Side-chain changes in a nanobody against Eubacterium HPr

The starting design was a nanobody that the prediction could not seat reliably on its target, the phosphocarrier protein HPr from Eubacterium. Every structure and every effect on binding described here came from calculation, not from experiment.

Target sequence: MIQIDHIISCIDGLHARPAAELANIASEYAIEVYINKDGKIANIKNITEVVGLCAKYGQKISILINGDNEKKSLKTIKKYIEEKL

Starting nanobody: QWQLVESGGGLVQAGGSLRLSCTASGFTFSTYIMGWYRQTAGNEREWVAAIFPGGLTTYADSVKGRFTISRDNAKNTVYLQMNSLKPEDTAVYYCAAKDPSVDSSFLDADYWGQGTPVTVSS

Predicted structure:
């Protein structure tokens, strides 16, 4: 299990587009991904939950990655978060 | 009908340890995310730790390295081992459960316990 902590630097926050792109990455690697914002935990495959976190610019989130391919996906997920969120 | 019952709270000196327990009934415990929250008077409830069905754990920054969440699916019980306790850990501690498989408009936990008070004296 891998946890990535990130402070959102995108002005639009964690909206539908980045939520969908993270879900696609999770599907490609066949991994479970959750986003935790202060104890509110959203499953990446449920876009309504992810958008409902209302994670905005300057707020901290934790991305939780679990599965056999968690290490393989880490570079891709981390790069996406740093570049787009 | 579901139930979450916390126990193990009490009075302890700073630097001491407590182990909280939360026993569940009325739902399939092994498939739920279990969590601990705490609340002090006049403040919002604060998330402390969570443990996933597969054993993945995550912690609030304020308790990392001091608190350990664990679960025993055979006993339908989640635990919070609290070490190196500080006066600022004084709160009512709540057990919570969330079904990760249910598509829900709620981001908060599905079920909440009644709470167990913890007091850490200096």
């Amino acid at each position: 299990m891998i946890q990535i902590d990130h402070i959102i630097s995108c002005i639009d926050g964690l909206h539908a587009r980045p939520a969908a792109e993270l879900a696609n990455i999770a599907s490609e690697y066949a991994i479970e991904v959750y986003i935790n914002k202060d104890g509110k935990i959203a499953n990446i495959k449920n876009i309504t939950e992810v958008v409902g976190l209302c994670a905005k610019y300057g707020q901290k989130i934790s991305i939780l990655i679990n599965g056999d391919n968690e290490k393989k996906s880490l570079k891709t997920i981390k790069k996406y978060i740093e570049e787009k969120l | 009908q579901w139930q979450l019952v916390e126990s193990g709270g009490g009075l302890v000196q700073a630097g001491g340890s407590l182990r909280l327990s939360c026993t569940a009934s009325g739902f399939t415990f092994s498939t739920y995310i279990m969590g601990w929250y705490r609340q002090t008077a006049g403040n919002e409830r604060e998330w402390v730790a969570a443990i996933f069905p597969g054993g993945l754990t995550t912690y609030a920054d304020s308790v990392k390295g001091r608190f350990t969440i664990s679960r025993d699916n055979a006993k339908n019980t989640v635990y919070l081992q609290m070490n190196s306790l500080k006066p600022e850990d004084t709160a009512v501690y709540y057990c919570a459960a969330k079904d990760p498989s249910v598509d829900s408009s709620f981001l908060d936990a599905d079920y909440w316990g009644q709470g167990t008070p913890v007091t850490v004296s200096s």

Residues are numbered sequentially along each chain, not by an antibody scheme. Each mutant was built on the running best, initially the starting design, and compared with it.

1. K98→V replaced a CDR3 lysine, whose partners were unknown in so uncertain a complex, with a short branched residue. The mutant ranked lower. Its placement was also unreliable, so the contacts could not say whether the lost charge or the lost reach mattered.

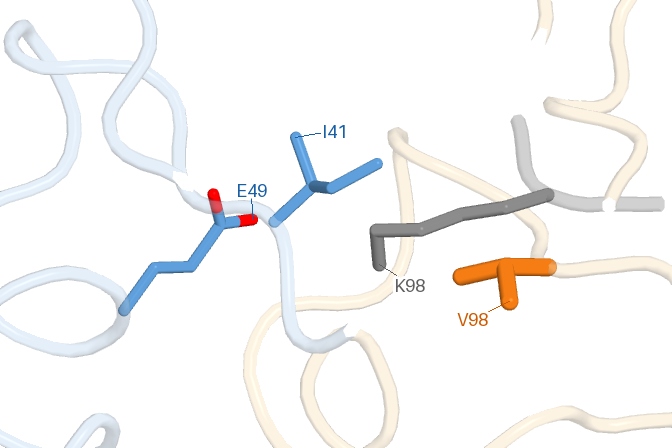
K98→V with target I41 and E49, showing the old side chain in gray, the new in orange and the target's residues in blue. Dashes in these pictures mark polar contacts in a single prediction; the discussion ignores those that don't recur across predictions.

2. T58→Y put a large aromatic ring in place of a small CDR2 threonine that had no dependable contacts. The calculation disfavored it. No clear binding mode emerged, and excess bulk was only a guess at the cause.

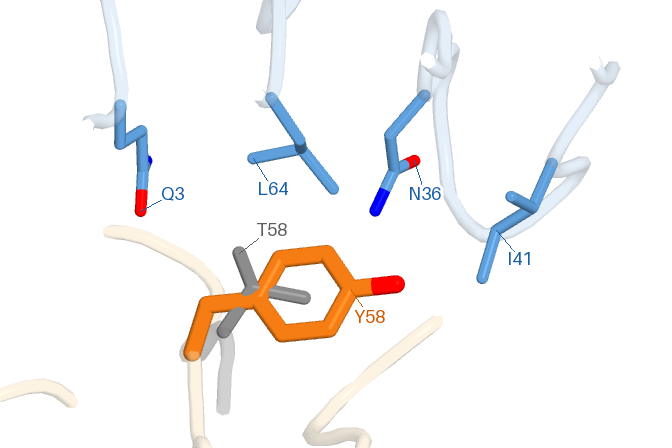
T58→Y, shown with target Q3, N36, I41 and L64.

3. T58→K swapped the same threonine for a long, positively charged side chain. This was predicted to weaken binding. Length or charge may have been unwelcome, but the complex was too uncertain to distinguish them.

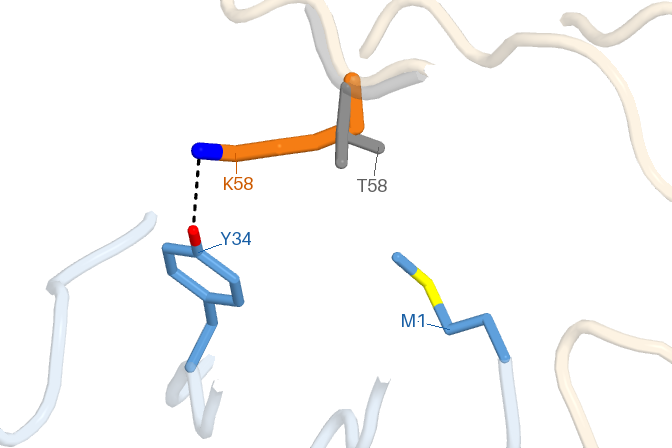
T58→K with target M1 and Y34, the old binder superimposed on the new pose.

4. L107→Q exchanged a CDR3 leucine with no assignable partners for a polar residue of similar size. The ranking was essentially unchanged, and the leucine stayed. The glutamine made no consistent contact with HPr, suggesting that its amide found nothing useful to bond with.

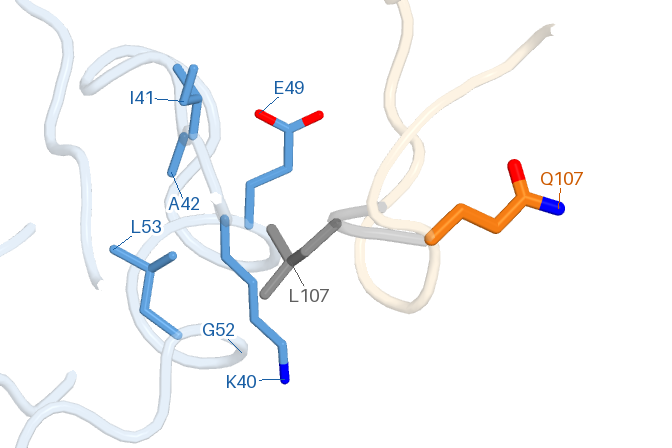
L107→Q beside target K40, I41, A42, E49, G52 and L53.

5. L107→M kept that position hydrophobic but made it unbranched and more flexible. The mutant came out about level with the running best and was not kept. The methionine lay against target K40, G52 and L53, yet covering that patch apparently brought no net advantage.

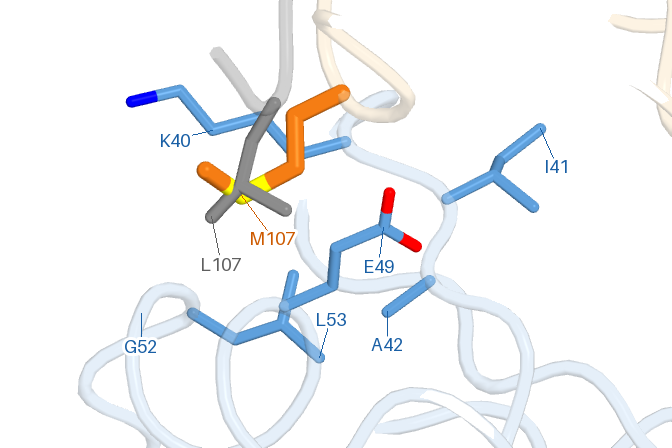
L107→M with target K40, G52, L53 and neighboring residues.

6. F52→Y added a hydroxyl to a CDR2 phenylalanine whose place on HPr was unresolved. Predicted binding hardly moved, and the phenylalanine was retained. The nanobody's orientation remained doubtful, so little could be concluded about the hydroxyl's surroundings.

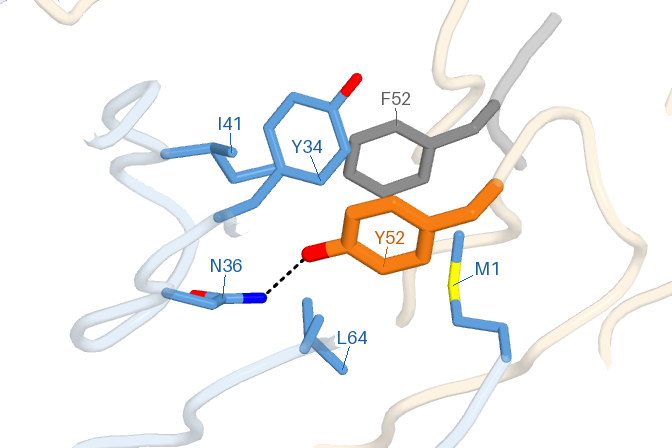
F52→Y among target M1, Y34, N36, I41 and L64.

7. L107→F replaced the CDR3 leucine, still without defined contacts, with an aromatic ring. The calculation showed no real preference, leaving the running best as it was. The larger hydrophobic surface did not settle the nanobody on its target.

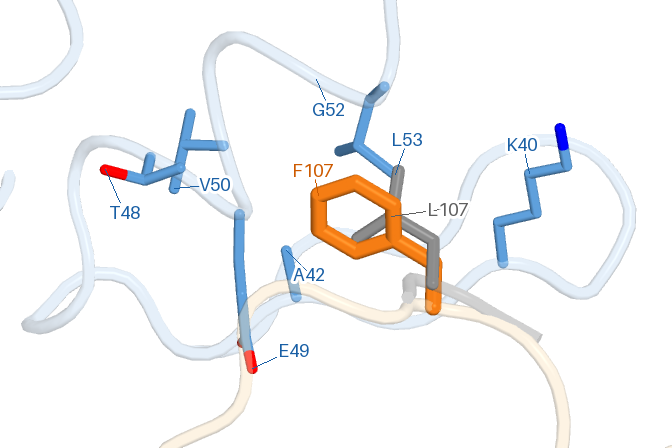
L107→F with target K40, A42, T48, E49, V50, G52 and L53.

8. K98→L removed the charge of the unplaced CDR3 lysine while keeping more of its length than valine had. The mutant came out behind in the prediction, again without a trustworthy pose. Two hydrophobic replacements had now lost ground, hinting that lysine's charge or full reach was useful.

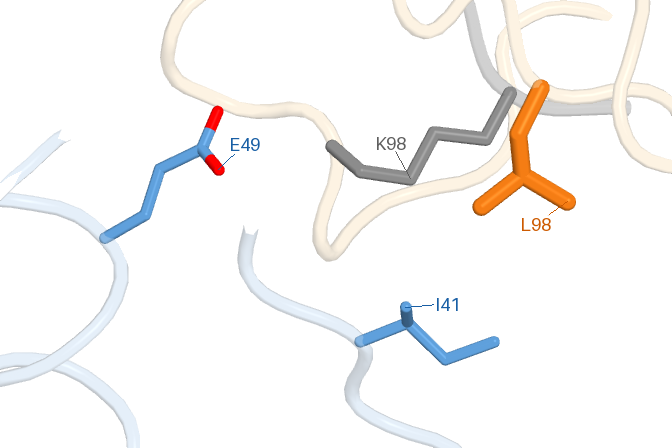
K98→L, shown with target I41 and E49.

9. L107→G removed altogether the leucine side chain, for which no partner had been established. The mutation was predicted to strengthen binding, and the mutant became the running best. The complex was now well enough defined to show a main-chain hydrogen bond between G107 and the backbone of I41, in a target strand. Glycine probably let CDR3 approach the strand more closely, or adopt a conformation difficult for leucine, glutamine, methionine and phenylalanine alike.

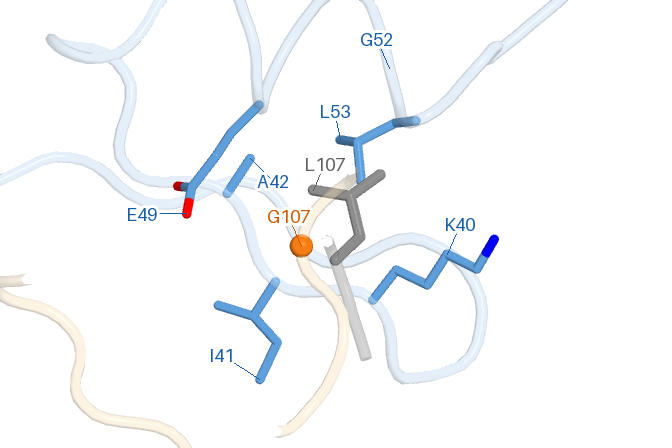
L107→G beside target K40, I41, A42, E49, G52 and L53.

10. T58→D, made with G107 in place, changed a CDR2 threonine that only grazed target Q3, N36 and S62. It ranked higher and was carried forward. The aspartate hydrogen-bonded to all three, which apparently outweighed having the like charge of target D5 nearby. A compact carboxylate suits such a cluster of amide and hydroxyl donors, and neither tyrosine nor lysine had offered one.

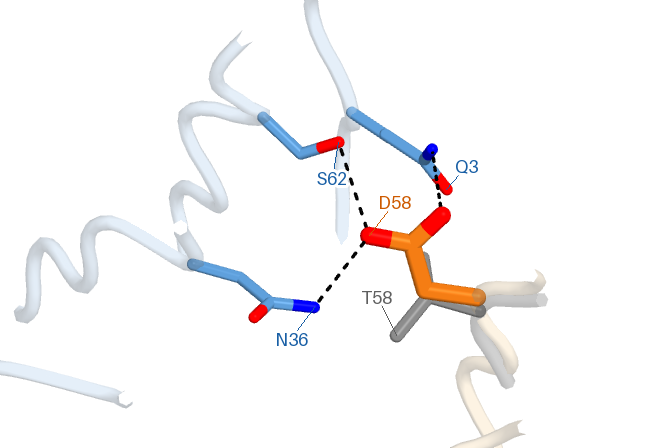
T58→D with target Q3, N36 and S62.

11. P100→K replaced a CDR3 proline that rested on target Y34. The change was predicted to diminish binding. The lysine still touched Y34, formed a salt bridge with target E32 and made a backbone hydrogen bond to target N43, but the nanobody's D108 lost its salt bridge to target K40. Giving up proline's rigidity may have cost the loop more than the new contacts repaid.

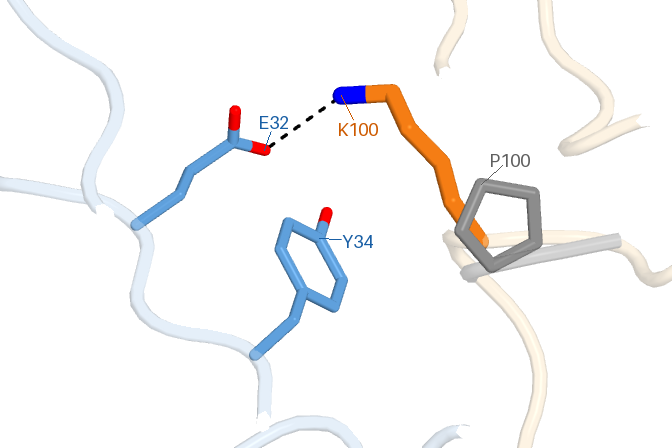
P100→K beside target E32 and Y34.

12. L56→W enlarged a CDR2 leucine that lay against target M1, Q3 and L64. The two designs ranked about equally, so the leucine stayed. Tryptophan covered the same three residues and added a hydrogen bond to Q3. The site seemed to have room for a large ring but little to gain from one.

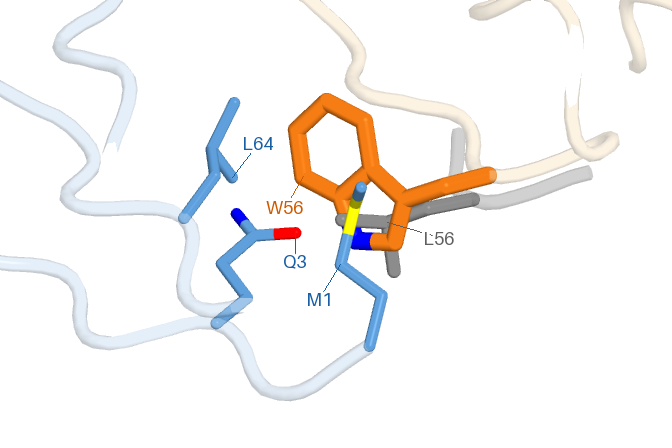
L56→W with target M1, Q3 and L64.

13. D108→Y removed the CDR3 carboxylate that paired with target K40. The calculation disfavored the mutant. Tyrosine leaned on K40 but could not form the salt bridge, and the nanobody's F106 lost contact with target G52. That lysine appeared better served by an opposite charge than by an aromatic surface.

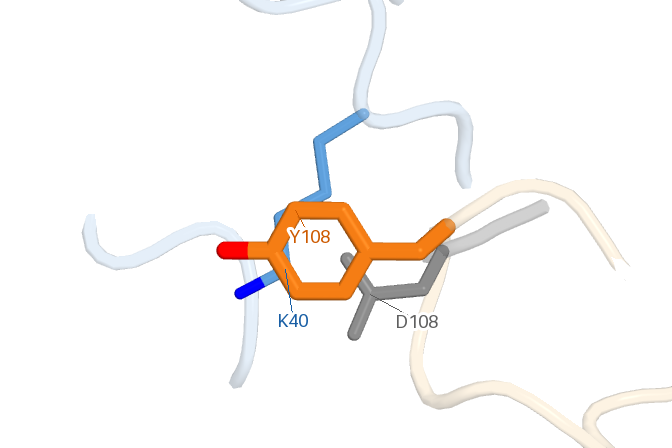
D108→Y, shown with target K40.

14. P100→A put a small, uncharged residue in place of the proline on target Y34. It ranked lower, although alanine kept that contact and made a backbone hydrogen bond to target N43, while the nanobody's F106 reached target T48. The contacts did not explain the loss. Since lysine had also fallen behind, the proline ring may have been holding CDR3 in a useful shape.

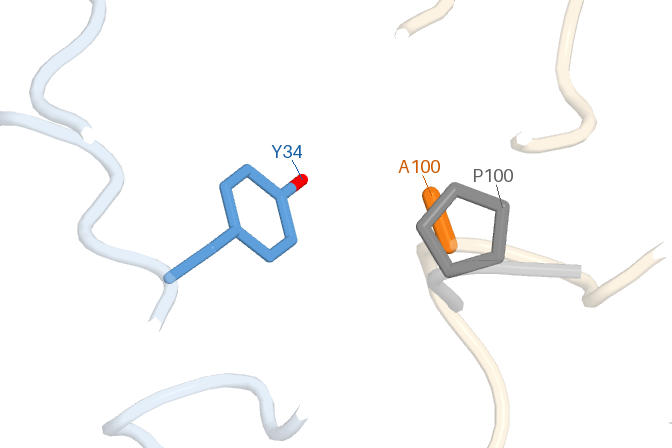
P100→A beside target Y34.

15. I33→Y introduced an aromatic ring where a CDR1 isoleucine met target I41. The mutant came out far behind in the prediction. Tyrosine still touched I41, so no missing partner accounted for the drop. Possibly the longer, more polar side chain fitted poorly where two aliphatic groups had nested together.

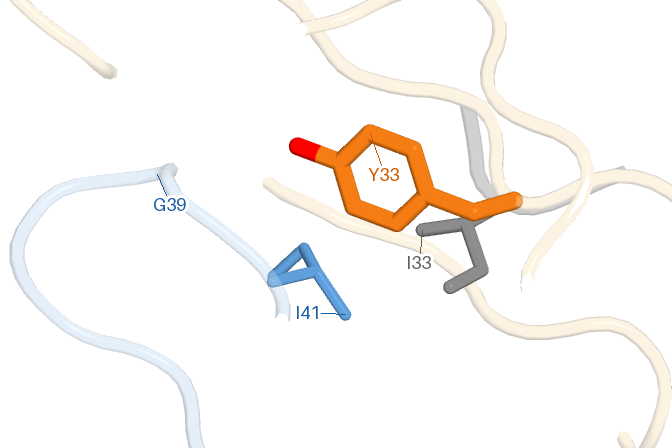
I33→Y with target G39 and I41.

16. G107→R placed a long, charged side chain on the glycine whose backbone bonded to target I41. It was predicted to weaken binding sharply. Arginine found no lasting partner, and the backbone bond disappeared. The nanobody's Y37 and D103 also lost their packing against target G39 and N46, respectively, and its S104 lost a hydrogen bond to target E49. Such widespread losses suggested that the nanobody had to shift to make room.

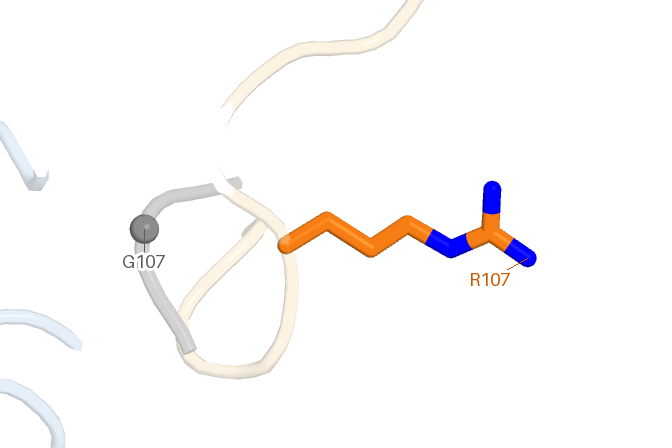
G107→R with the old binder superimposed on the new pose and no target residue near enough to draw.

17. S101→E lengthened and charged a CDR3 serine that had no regular contact with HPr. The mutation was predicted to boost binding and joined G107 and D58 in the running best. Glutamate formed a salt bridge with target K45, and the neighboring P100 gained a backbone hydrogen bond to target N43. Its extra reach probably recruited a new partner at little cost, despite the nearby negative charge of target E32.

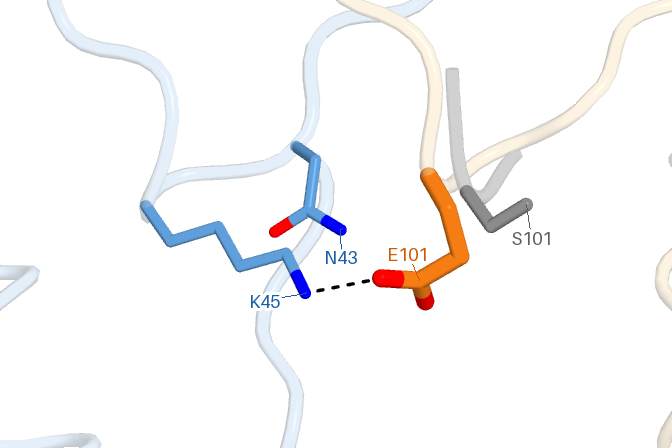
S101→E with target N43 and K45.

18. G107→H put an imidazole ring on the glycine paired with the backbone of target I41. The calculation strongly disfavored it. Histidine lay against target K40, G52 and L53 and hydrogen-bonded to the backbone of target E49, but the I41 bond was gone. So were the hydrogen bonds from P100 to target N43 and from S104 to target E49, along with the packing of Y37 on target G39. As with arginine, a side chain here seemed to prevent close seating.

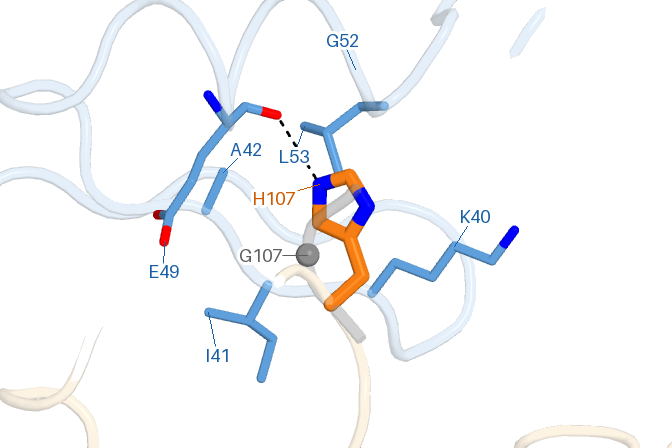
G107→H among target K40, I41, A42, E49, G52 and L53.

19. F52→V shrank the CDR2 phenylalanine that spanned target M1, Y34, I41 and L64. The mutant ranked far lower. Valine reached only Y34, and the nanobody lost contacts from Y37, D58 and K98 to target G39, Q3 and I41, respectively. New ones from I33, D58 and P100 to target Y34, L64 and N46 did not compensate. The ring had probably both filled a hydrophobic patch and kept the surrounding interface in register.

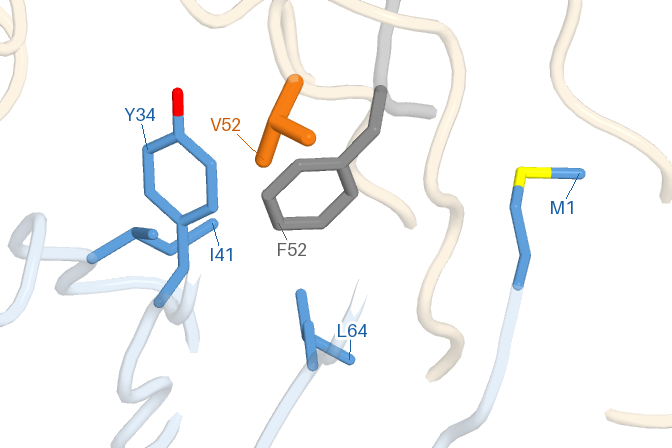
F52→V with target M1, Y34, I41 and L64.

The best design overall carried T58→D/S101→E/L107→G. It ranked far higher than the start, and its interface was predicted with confidence.

Final nanobody: QWQLVESGGGLVQAGGSLRLSCTASGFTFSTYIMGWYRQTAGNEREWVAAIFPGGLTDYADSVKGRFTISRDNAKNTVYLQMNSLKPEDTAVYYCAAKDPEVDSSFGDADYWGQGTPVTVSS

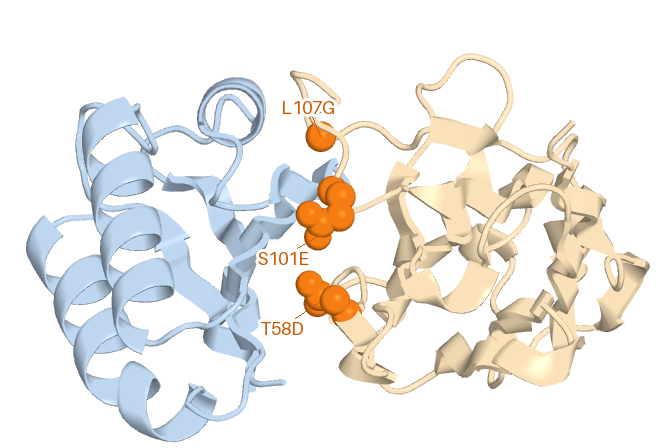
The whole final complex, with HPr in pale blue, the nanobody in pale orange and the side chains that differ from the start as orange spheres.

Against this target, the predictions favored a binder that brought its CDR3 backbone up to the strand containing target I41. That called for glycine at 107: leucine ranked lower, glutamine, methionine and phenylalanine did no better than leucine, and arginine and histidine fell far behind glycine. They also favored well-matched hydrophobic residues, with an aromatic ring at 52 across target M1, Y34, I41 and L64, and isoleucine over tyrosine at 33. Position 56 accepted either leucine or tryptophan.

Around that core, the calculation preferred acidic side chains with specific partners: D58 for target Q3, N36 and S62, E101 for target K45, and D108 for target K40. It also preferred proline at 100 and lysine at 98, which in the final model lay along target I41 and formed a salt bridge with target E49. The framework made contacts too, though none was tested by mutation: Y37 and W47 met the target loop around G39, while D61 and K64 paired with target K60 and D5.

The changes to avoid, by these predictions, were adding a side chain at 107, enlarging 33, shrinking 52, replacing the proline at 100, putting tyrosine or lysine at 58, and trading the charges at 98 or 108 for hydrophobic or aromatic surface.